Biochemist: The target is a DNA-deoxyinosine glycosylase, a DNA repair enzyme, from Methanomicrobiales.

Its sequence is: MTGGSGGPAPPEDGRRRSLPPVAGPDARVLILGSFPSEQSLEKEEYYANPRNQFWHIMEALFSIDPALPYGERCAALVDRGVALWDVVASCRRAGSSDAAIRDAAANDIEGFLARHRRVRHIALNGTTGAEAQLRRHNPGIFSLPGISVATYPSTSPAHARLTLAEKVAAWEEICGFL

The starting design is a 70-residue minibinder: RIRDEIAALRRRVRRLARRFRGSRAYRRLRRFYRIASLMYDAISDDNRRTRRVFRRFRRRFRRRLRRLLR

The predicted pose of the binder on its target:
Amino acid sequence: MTGGSGGPAPPEDGRRRSLPPVAGPDARVLILGSFPSEQSLEKEEYYANPRNQFWHIMEALFSIDPALPYGERCAALVDRGVALWDVVASCRRAGSSDAAIRDAAANDIEGFLARHRRVRHIALNGTTGAEAQLRRHNPGIFSLPGISVATYPSTSPAHARLTLAEKVAAWEEICGFL
Amino acid sequence: RIRDEIAALRRRVRRLARRFRGSRAYRRLRRFYRIASLMYDAISDDNRRTRRVFRRFRRRFRRRLRRLLR
């Protein structure tokens, strides 16, 4: 740690590391993104970009106030059996675009599932991000018995084809696994 | 037209929520009502993507309702 910023020091070779999972022992749904945005890395918070709709969707599904401190929002998700992580563990990237990801190394999603045996649904945040990365790095996940996998509309501001209400309606499916 | 379908679902969910007030099912029915209301208030276009999202949501509601009534 340098400079008292609270975030990780910028990597010297352009390589960035993802955030650790947010999870409790009884997680039932794992939400996967591709790799955190620049703002999320700086703040060490999932979905920190204020234009990202993730926390507004969580508000609509679970009544979690997005104005709460991040730790409280995460605790509320954990209490409901929701875990957060990303497919990519580290990569080189200029900016925050999923298309800019280079030299990706994947997180051990199968190891996570072995340690969280109550997970029965994996929710992929976006087709071009999380789903594409999971198919590339962990295609066996799609065939695991007892675990459902589905992709939901990206919460990223870059992919605004659906309104927030429509994204909430699509994402509501995860509640059926909790 | 999709707005009318959303309104119809919203009314049905509201009636069921009143019927099941005080039960374990009430929280889930309230969530469905809230989401149907968000869709009703926000919809401006009746396009193929909107229809697919809503109709998939309605099918989920119907499946879960059957489980509630078992």

Where does it sit?

Structural biologist: Its second and third helices lie against target residues Arg161 to Gly176, a mostly helical stretch rich in alanine and glutamate, and a neighboring patch around Ala60 and Leu61. All the structures and binding effects here come from calculation, not experiment.

Biochemist: The first trial combines Phe32Arg, Met39Leu and Phe57Met. Phe32 rests on target Glu172, Met39 on target Ala165 and Ala169, and Phe57 on target Ala169 and Glu172. What happens?

Structural biologist: Predicted binding is far weaker than for the start, with no reliable placement on the target. Removing two aromatic rings may cost important packing, but the three swaps cannot be judged separately here.

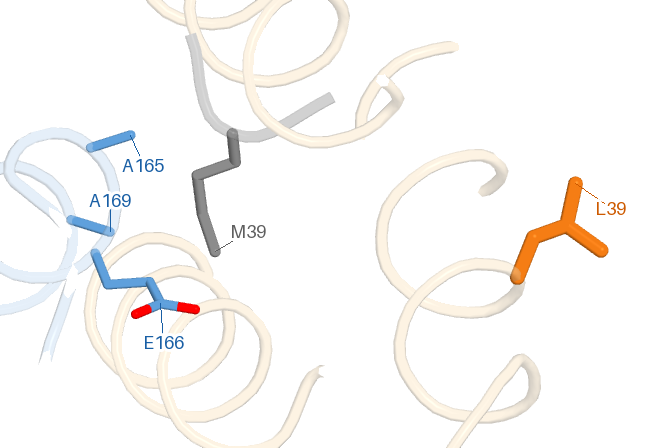
Met39Leu overlaid on the earlier pose near target Ala165, Glu166 and Ala169, with the old side chain gray, the new one orange and target residues blue. Each close-up shows one of several predicted models, with close polar atoms joined by dashes; a bond that most other predictions lack is treated as absent in the text.

Biochemist: What about Phe32Ala, Arg49Met and Thr50Ile? Phe32 touches target Glu172, Arg49 lies against target Arg161 and Leu162, and Thr50 hydrogen-bonds to target Glu166.

Structural biologist: That scores far below the start, and no clear complex emerges. Alanine lacks the ring and isoleucine lacks the hydroxyl, so lost packing and a lost hydrogen bond could both contribute.

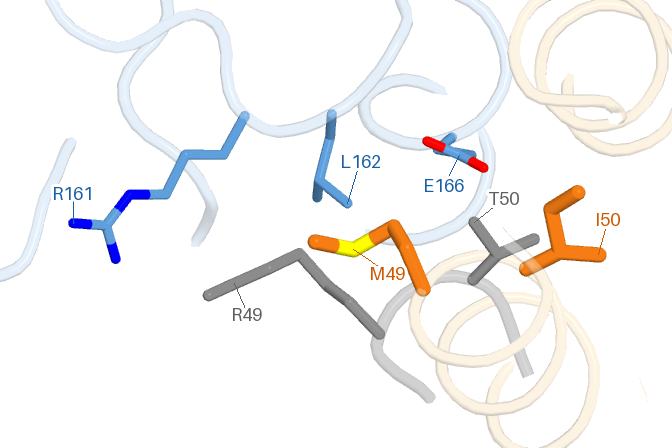
Arg49Met and Thr50Ile overlaid on the earlier pose, with target Arg161, Leu162 and Glu166.

Biochemist: And Arg49Gln alone? The binder's arginine puts a positive charge beside another, target Arg161.

Structural biologist: Predicted binding is about the same, so the start remains the running best. Glutamine hydrogen-bonds to target Arg161 and still touches Leu162, while binder Phe57 loses contact with target Glu172. The gain and loss may cancel.

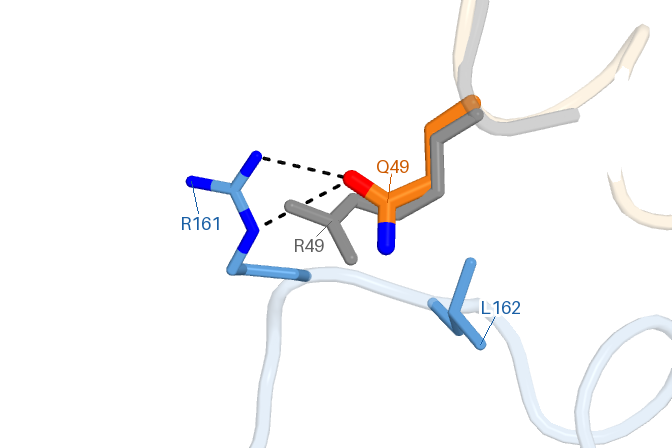
Arg49Gln beside target Arg161 and Leu162.

Biochemist: Next is Arg60Lys. On the target, Arg60 forms a salt bridge with Glu172, hydrogen-bonds to the Ala169 backbone and leans on Glu173.

Structural biologist: The calculation strongly disfavors it and finds no dependable pose. Charge alone seems insufficient. Arginine's longer reach and branched guanidinium group can engage a carboxylate and a backbone carbonyl together, which lysine probably cannot manage here.

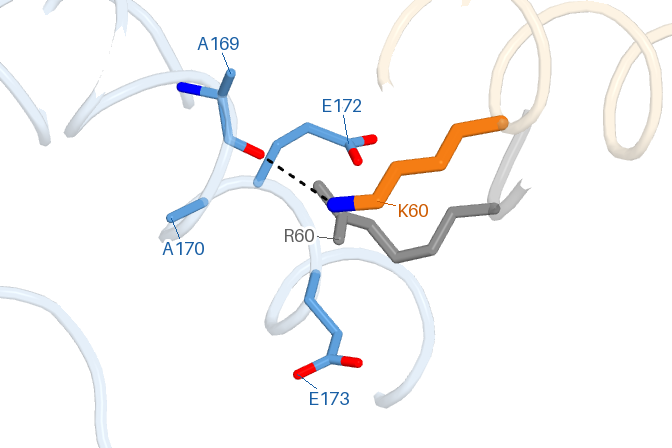
Arg60Lys with target Ala169, Ala170, Glu172 and Glu173.

Biochemist: Suppose Arg28Glu, Arg49Gln and Arg60Met come together. Arg28 has no consistent partner, and the other two have the contacts just described.

Structural biologist: The variant is predicted to bind far more weakly, and its position is uncertain. Methionine cannot make Arg60's polar contacts, a plausible cause, though adding glutamate against an acidic site may also hurt.

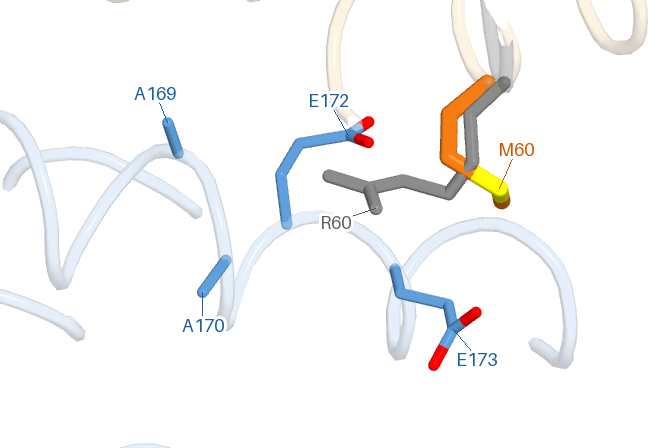
Arg60Met with target Ala169, Ala170, Glu172 and Glu173.

Biochemist: How about Arg31Ser, Arg34Ile and Thr50Asn? Arg31 lies on target Leu61 and Cys175 and pairs with Glu172. Arg34 hydrogen-bonds to the backbone of target Ala60, and Thr50 to target Glu166.

Structural biologist: It scores far below the start, without a convincing pose. Serine is probably too short to replace Arg31, and isoleucine's side chain cannot donate a hydrogen bond, but no single swap can be blamed.

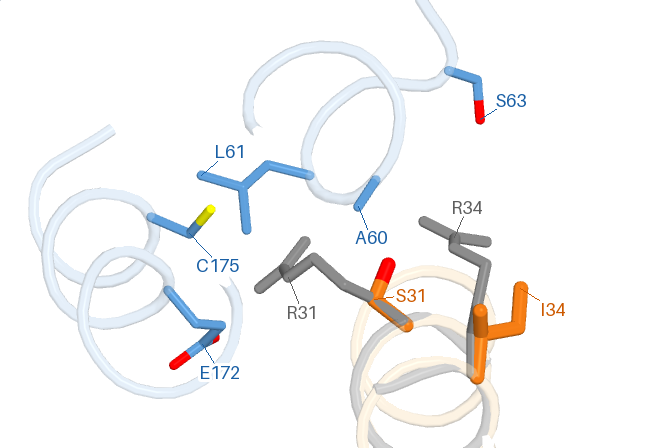
Arg31Ser and Arg34Ile overlaid on the earlier pose, near target Ala60, Leu61, Glu172 and Cys175.

Biochemist: Then Arg64Asn? Arg64 makes a salt bridge with target Glu172 and a hydrogen bond to the backbone of target Glu173.

Structural biologist: Predicted binding is much weaker, and the binder cannot be placed reliably. Losing those contacts may matter in this design, and asparagine's poor fit in helices could add to the cost.

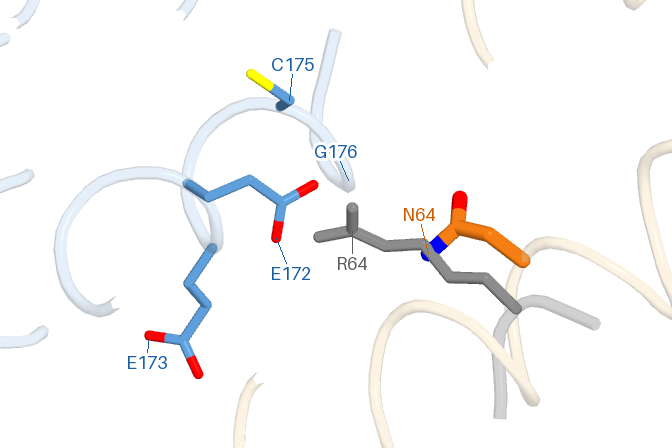
Arg64Asn with target Glu172, Glu173, Cys175 and Gly176.

Biochemist: Now take Val53Ile, Arg64Phe and Leu68Val. Val53 sits against target Leu162 and Glu166, Arg64 holds target Glu172 and Glu173, and Leu68 makes no lasting contact.

Structural biologist: This set is heavily disfavored by the calculation, leaving no trustworthy contacts to inspect. The lost salt bridge could contribute, as could valine's low helix propensity at position 68.

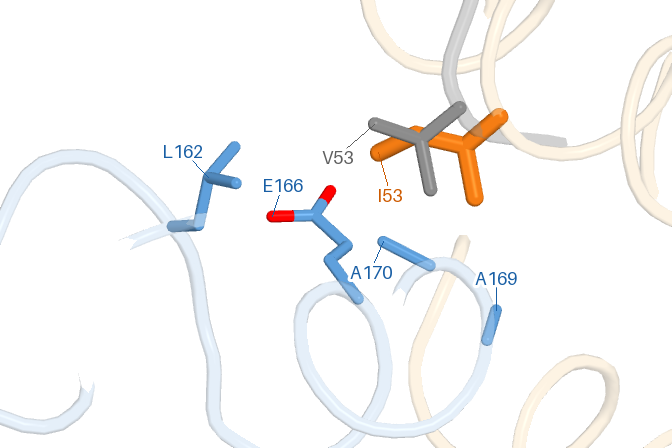
Val53Ile with target Leu162, Glu166, Ala169 and Ala170.

Biochemist: What does Met39Leu do alone, where methionine covers target Ala165 and Ala169?

Structural biologist: It is predicted to bind better and becomes the running best. Leucine keeps both alanine contacts and also reaches target Glu166. Its branched, less flexible side chain may fit this shallow surface more snugly. That points to the phenylalanine swaps as the likely trouble in the first trial.

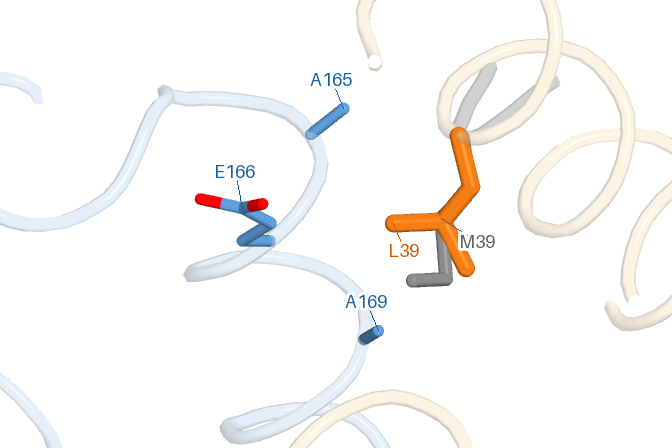
Met39Leu with target Ala165, Glu166 and Ala169.

Biochemist: With Leu39 carried forward, how does Val53Ser fare? The valine touches target Leu162 and Glu166.

Structural biologist: It scores far below the running best, with no settled pose. Small, polar serine probably cannot cover the target's leucine and the carbon stem of its glutamate.

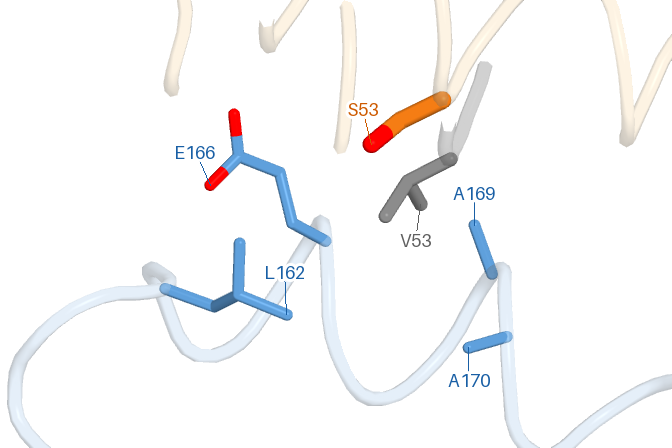
Val53Ser with target Leu162, Glu166, Ala169 and Ala170.

Biochemist: Consider Ile35Leu, Arg49Trp and Arg60Lys. Ile35 nestles against target Val168, Ala169 and Glu172, Arg49 meets target Arg161, and Arg60 spans target Ala169, Glu172 and Glu173.

Structural biologist: Predicted binding is far weaker, and the arrangement is unresolved. Arg60Lys was very costly alone and may be enough to explain this, so we learn little about the other two swaps.

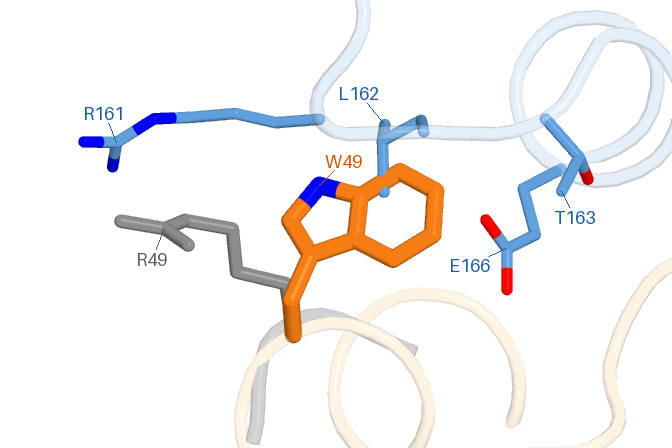
Arg49Trp overlaid on the earlier pose, with target Arg161, Leu162, Thr163 and Glu166.

Biochemist: And Val53Ile by itself, at that contact with target Leu162 and Glu166?

Structural biologist: It scores about level with the running best and is not kept. Isoleucine touches the same residues. Taken with serine, this suggests the position needs nonpolar bulk but gains nothing from an extra carbon.

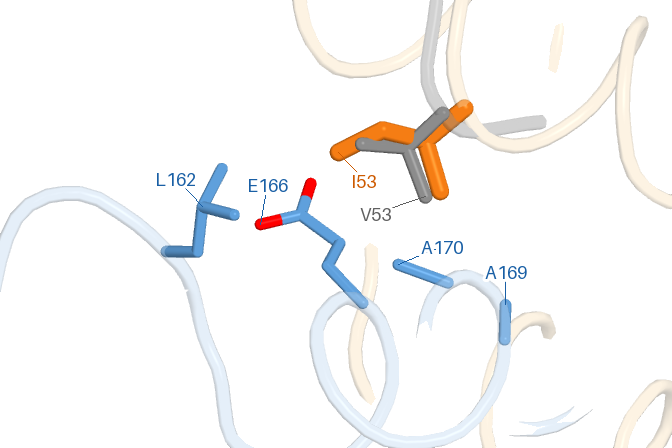
Val53Ile beside target Leu162, Glu166, Ala169 and Ala170.

Biochemist: What of Arg31Trp, Phe32His and Ile43Arg? Arg31 contacts target Leu61, Cys175 and Glu172, Phe32 also meets that glutamate, and Ile43, in a binder loop, grazes target Glu166.

Structural biologist: The variant is predicted to bind much more weakly, with no credible placement. Tryptophan cannot form the salt bridge and histidine is more polar than phenylalanine, so disruption around target Glu172 is one possibility.

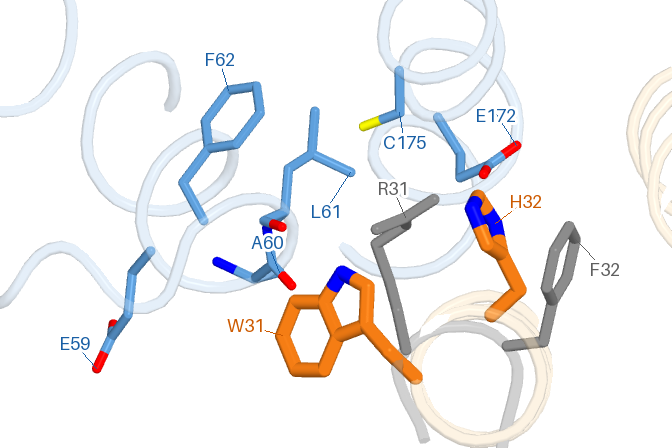
Arg31Trp and Phe32His overlaid on the earlier pose, near target Ala60, Leu61, Glu172 and Cys175.

Biochemist: Another trial joins Ala42Ser, Ser44Pro and Arg64Phe. Ala42 brushes target Thr163 and Ala165, Ser44 in the loop has no regular partner, and Arg64 pairs with target Glu172.

Structural biologist: This one is predicted to bind more tightly, and all three swaps enter the running best. Ser42 keeps the same light contacts, Pro44 just reaches target Glu166, and Phe64 has no stable contact. Target Glu172 gains a salt bridge from binder Arg28 and loses the one from binder Arg31. The new pairing may make up for Arg64, and proline may stiffen the loop, but no swap can be credited individually.

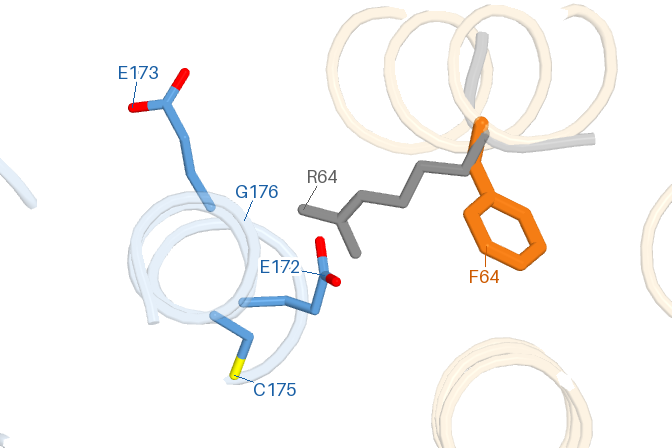
Arg64Phe with target Glu172, Glu173, Cys175 and Gly176.

Biochemist: What about Ala7Gly, in the binder's first helix and away from the target?

Structural biologist: Predicted binding is essentially unchanged, and alanine stays. Glycine makes no contact either, which probably explains it.

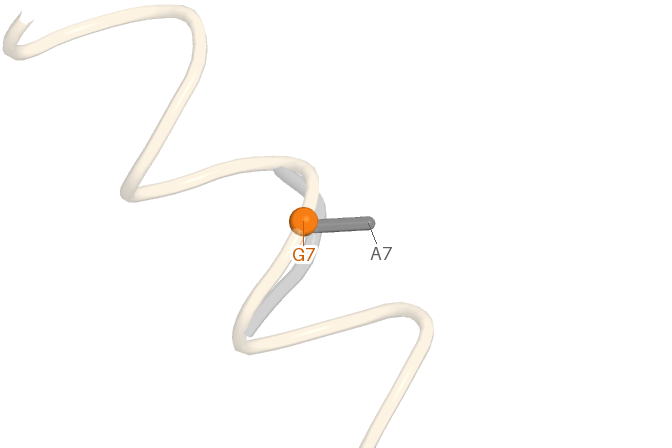
Ala7Gly, with no target residue near enough to draw.

Biochemist: And Arg27Glu? That arginine, in the second helix, has no persistent contact with the target.

Structural biologist: The calculation favors neither version, so Arg27 remains. The glutamate forms a salt bridge with target Arg80, but a peripheral charge pair may barely repay the cost of shedding water.

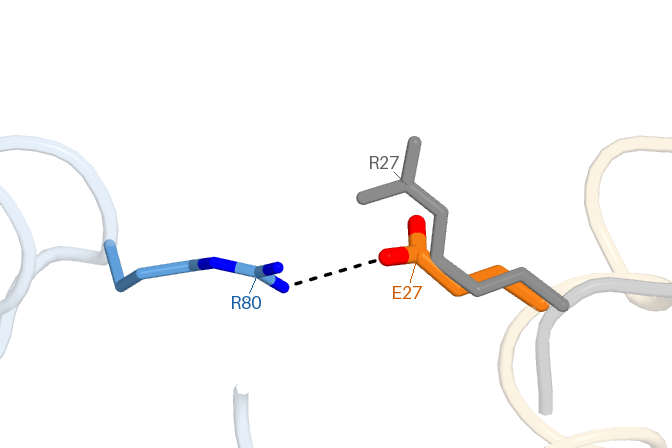
Arg27Glu with target Arg80.

Biochemist: How does Phe57Tyr do, where the ring lies over target Ala169 and Glu172?

Structural biologist: It is predicted to bind worse. Tyrosine touches the same residues, so the contacts do not explain the drop. Perhaps its hydroxyl is poorly accommodated.

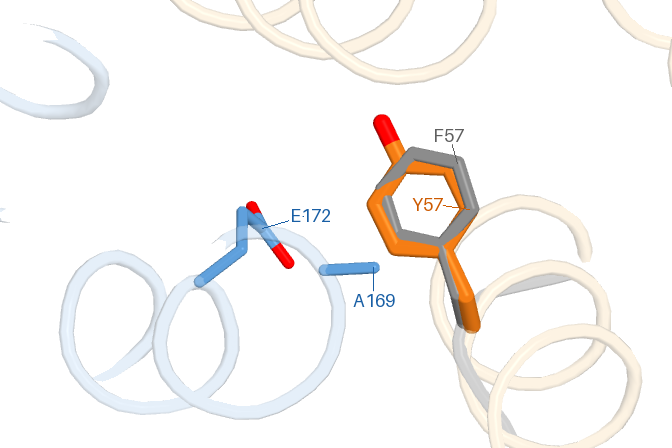
Phe57Tyr with target Ala169 and Glu172.

Biochemist: And Arg28Thr, given that Arg28 now pairs with target Glu172?

Structural biologist: It scores far below the running best. Threonine makes no lasting contact, and the binder shifts on the target. This suggests that Arg28's salt bridge helps anchor this version of the design.

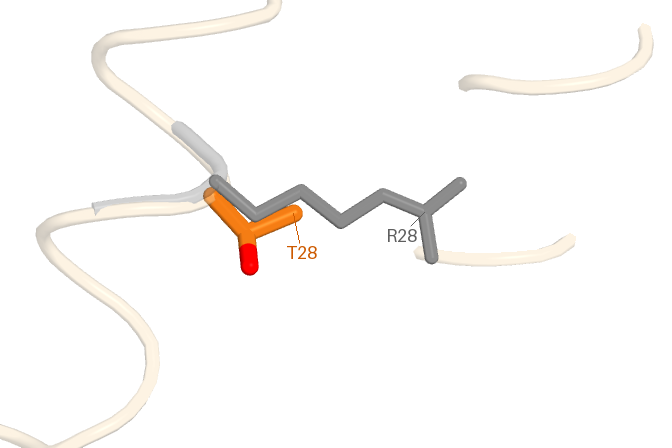
Arg28Thr, with the old binder overlaid on the new pose and no target residue near enough to draw.

Biochemist: Which design is best overall?

Structural biologist: The one carrying Met39Leu, Ala42Ser, Ser44Pro and Arg64Phe. It is predicted to bind far better than the start, and its interface is modelled with confidence.

Its sequence is: RIRDEIAALRRRVRRLARRFRGSRAYRRLRRFYRIASLLYDSIPDDNRRTRRVFRRFRRRFRRFLRRLLR

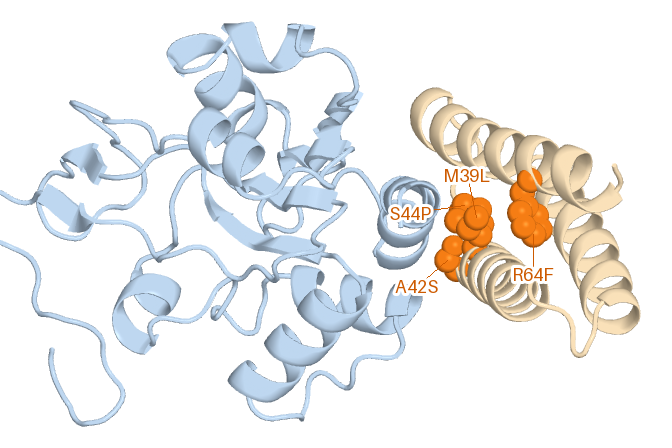
The whole final complex, with the target pale blue, the binder pale orange and side chains that differ from the start as orange spheres.

Biochemist: So what does this target want from a binder?

Structural biologist: The predictions favor nonpolar packing along the target helix around Ala169, with arginines converging on its Glu172. Binder Phe32, Ile35, Leu39, Val53 and Phe57 supply the packing. Single swaps favor leucine over methionine at 39, valine or isoleucine over serine at 53, and phenylalanine over tyrosine at 57. Binder Arg28 and Arg60 supply the salt bridges, and Arg60 also holds the target backbone.

Around that core, binder Arg31 and Arg34 meet the target's Ala60 and Leu61 patch, and binder Thr50 hydrogen-bonds to target Glu166. These three, like Phe32 and Ile35, change only in combinations, so their individual needs are less certain.

The calculations argue against shortening Arg28 or replacing Arg60, even with lysine. Giving up Arg64 is favored only alongside Ser42 and Pro44, in a design where Arg28 engages target Glu172. New polar contacts at the rim, from binder positions 27 or 49, bring no predicted gain.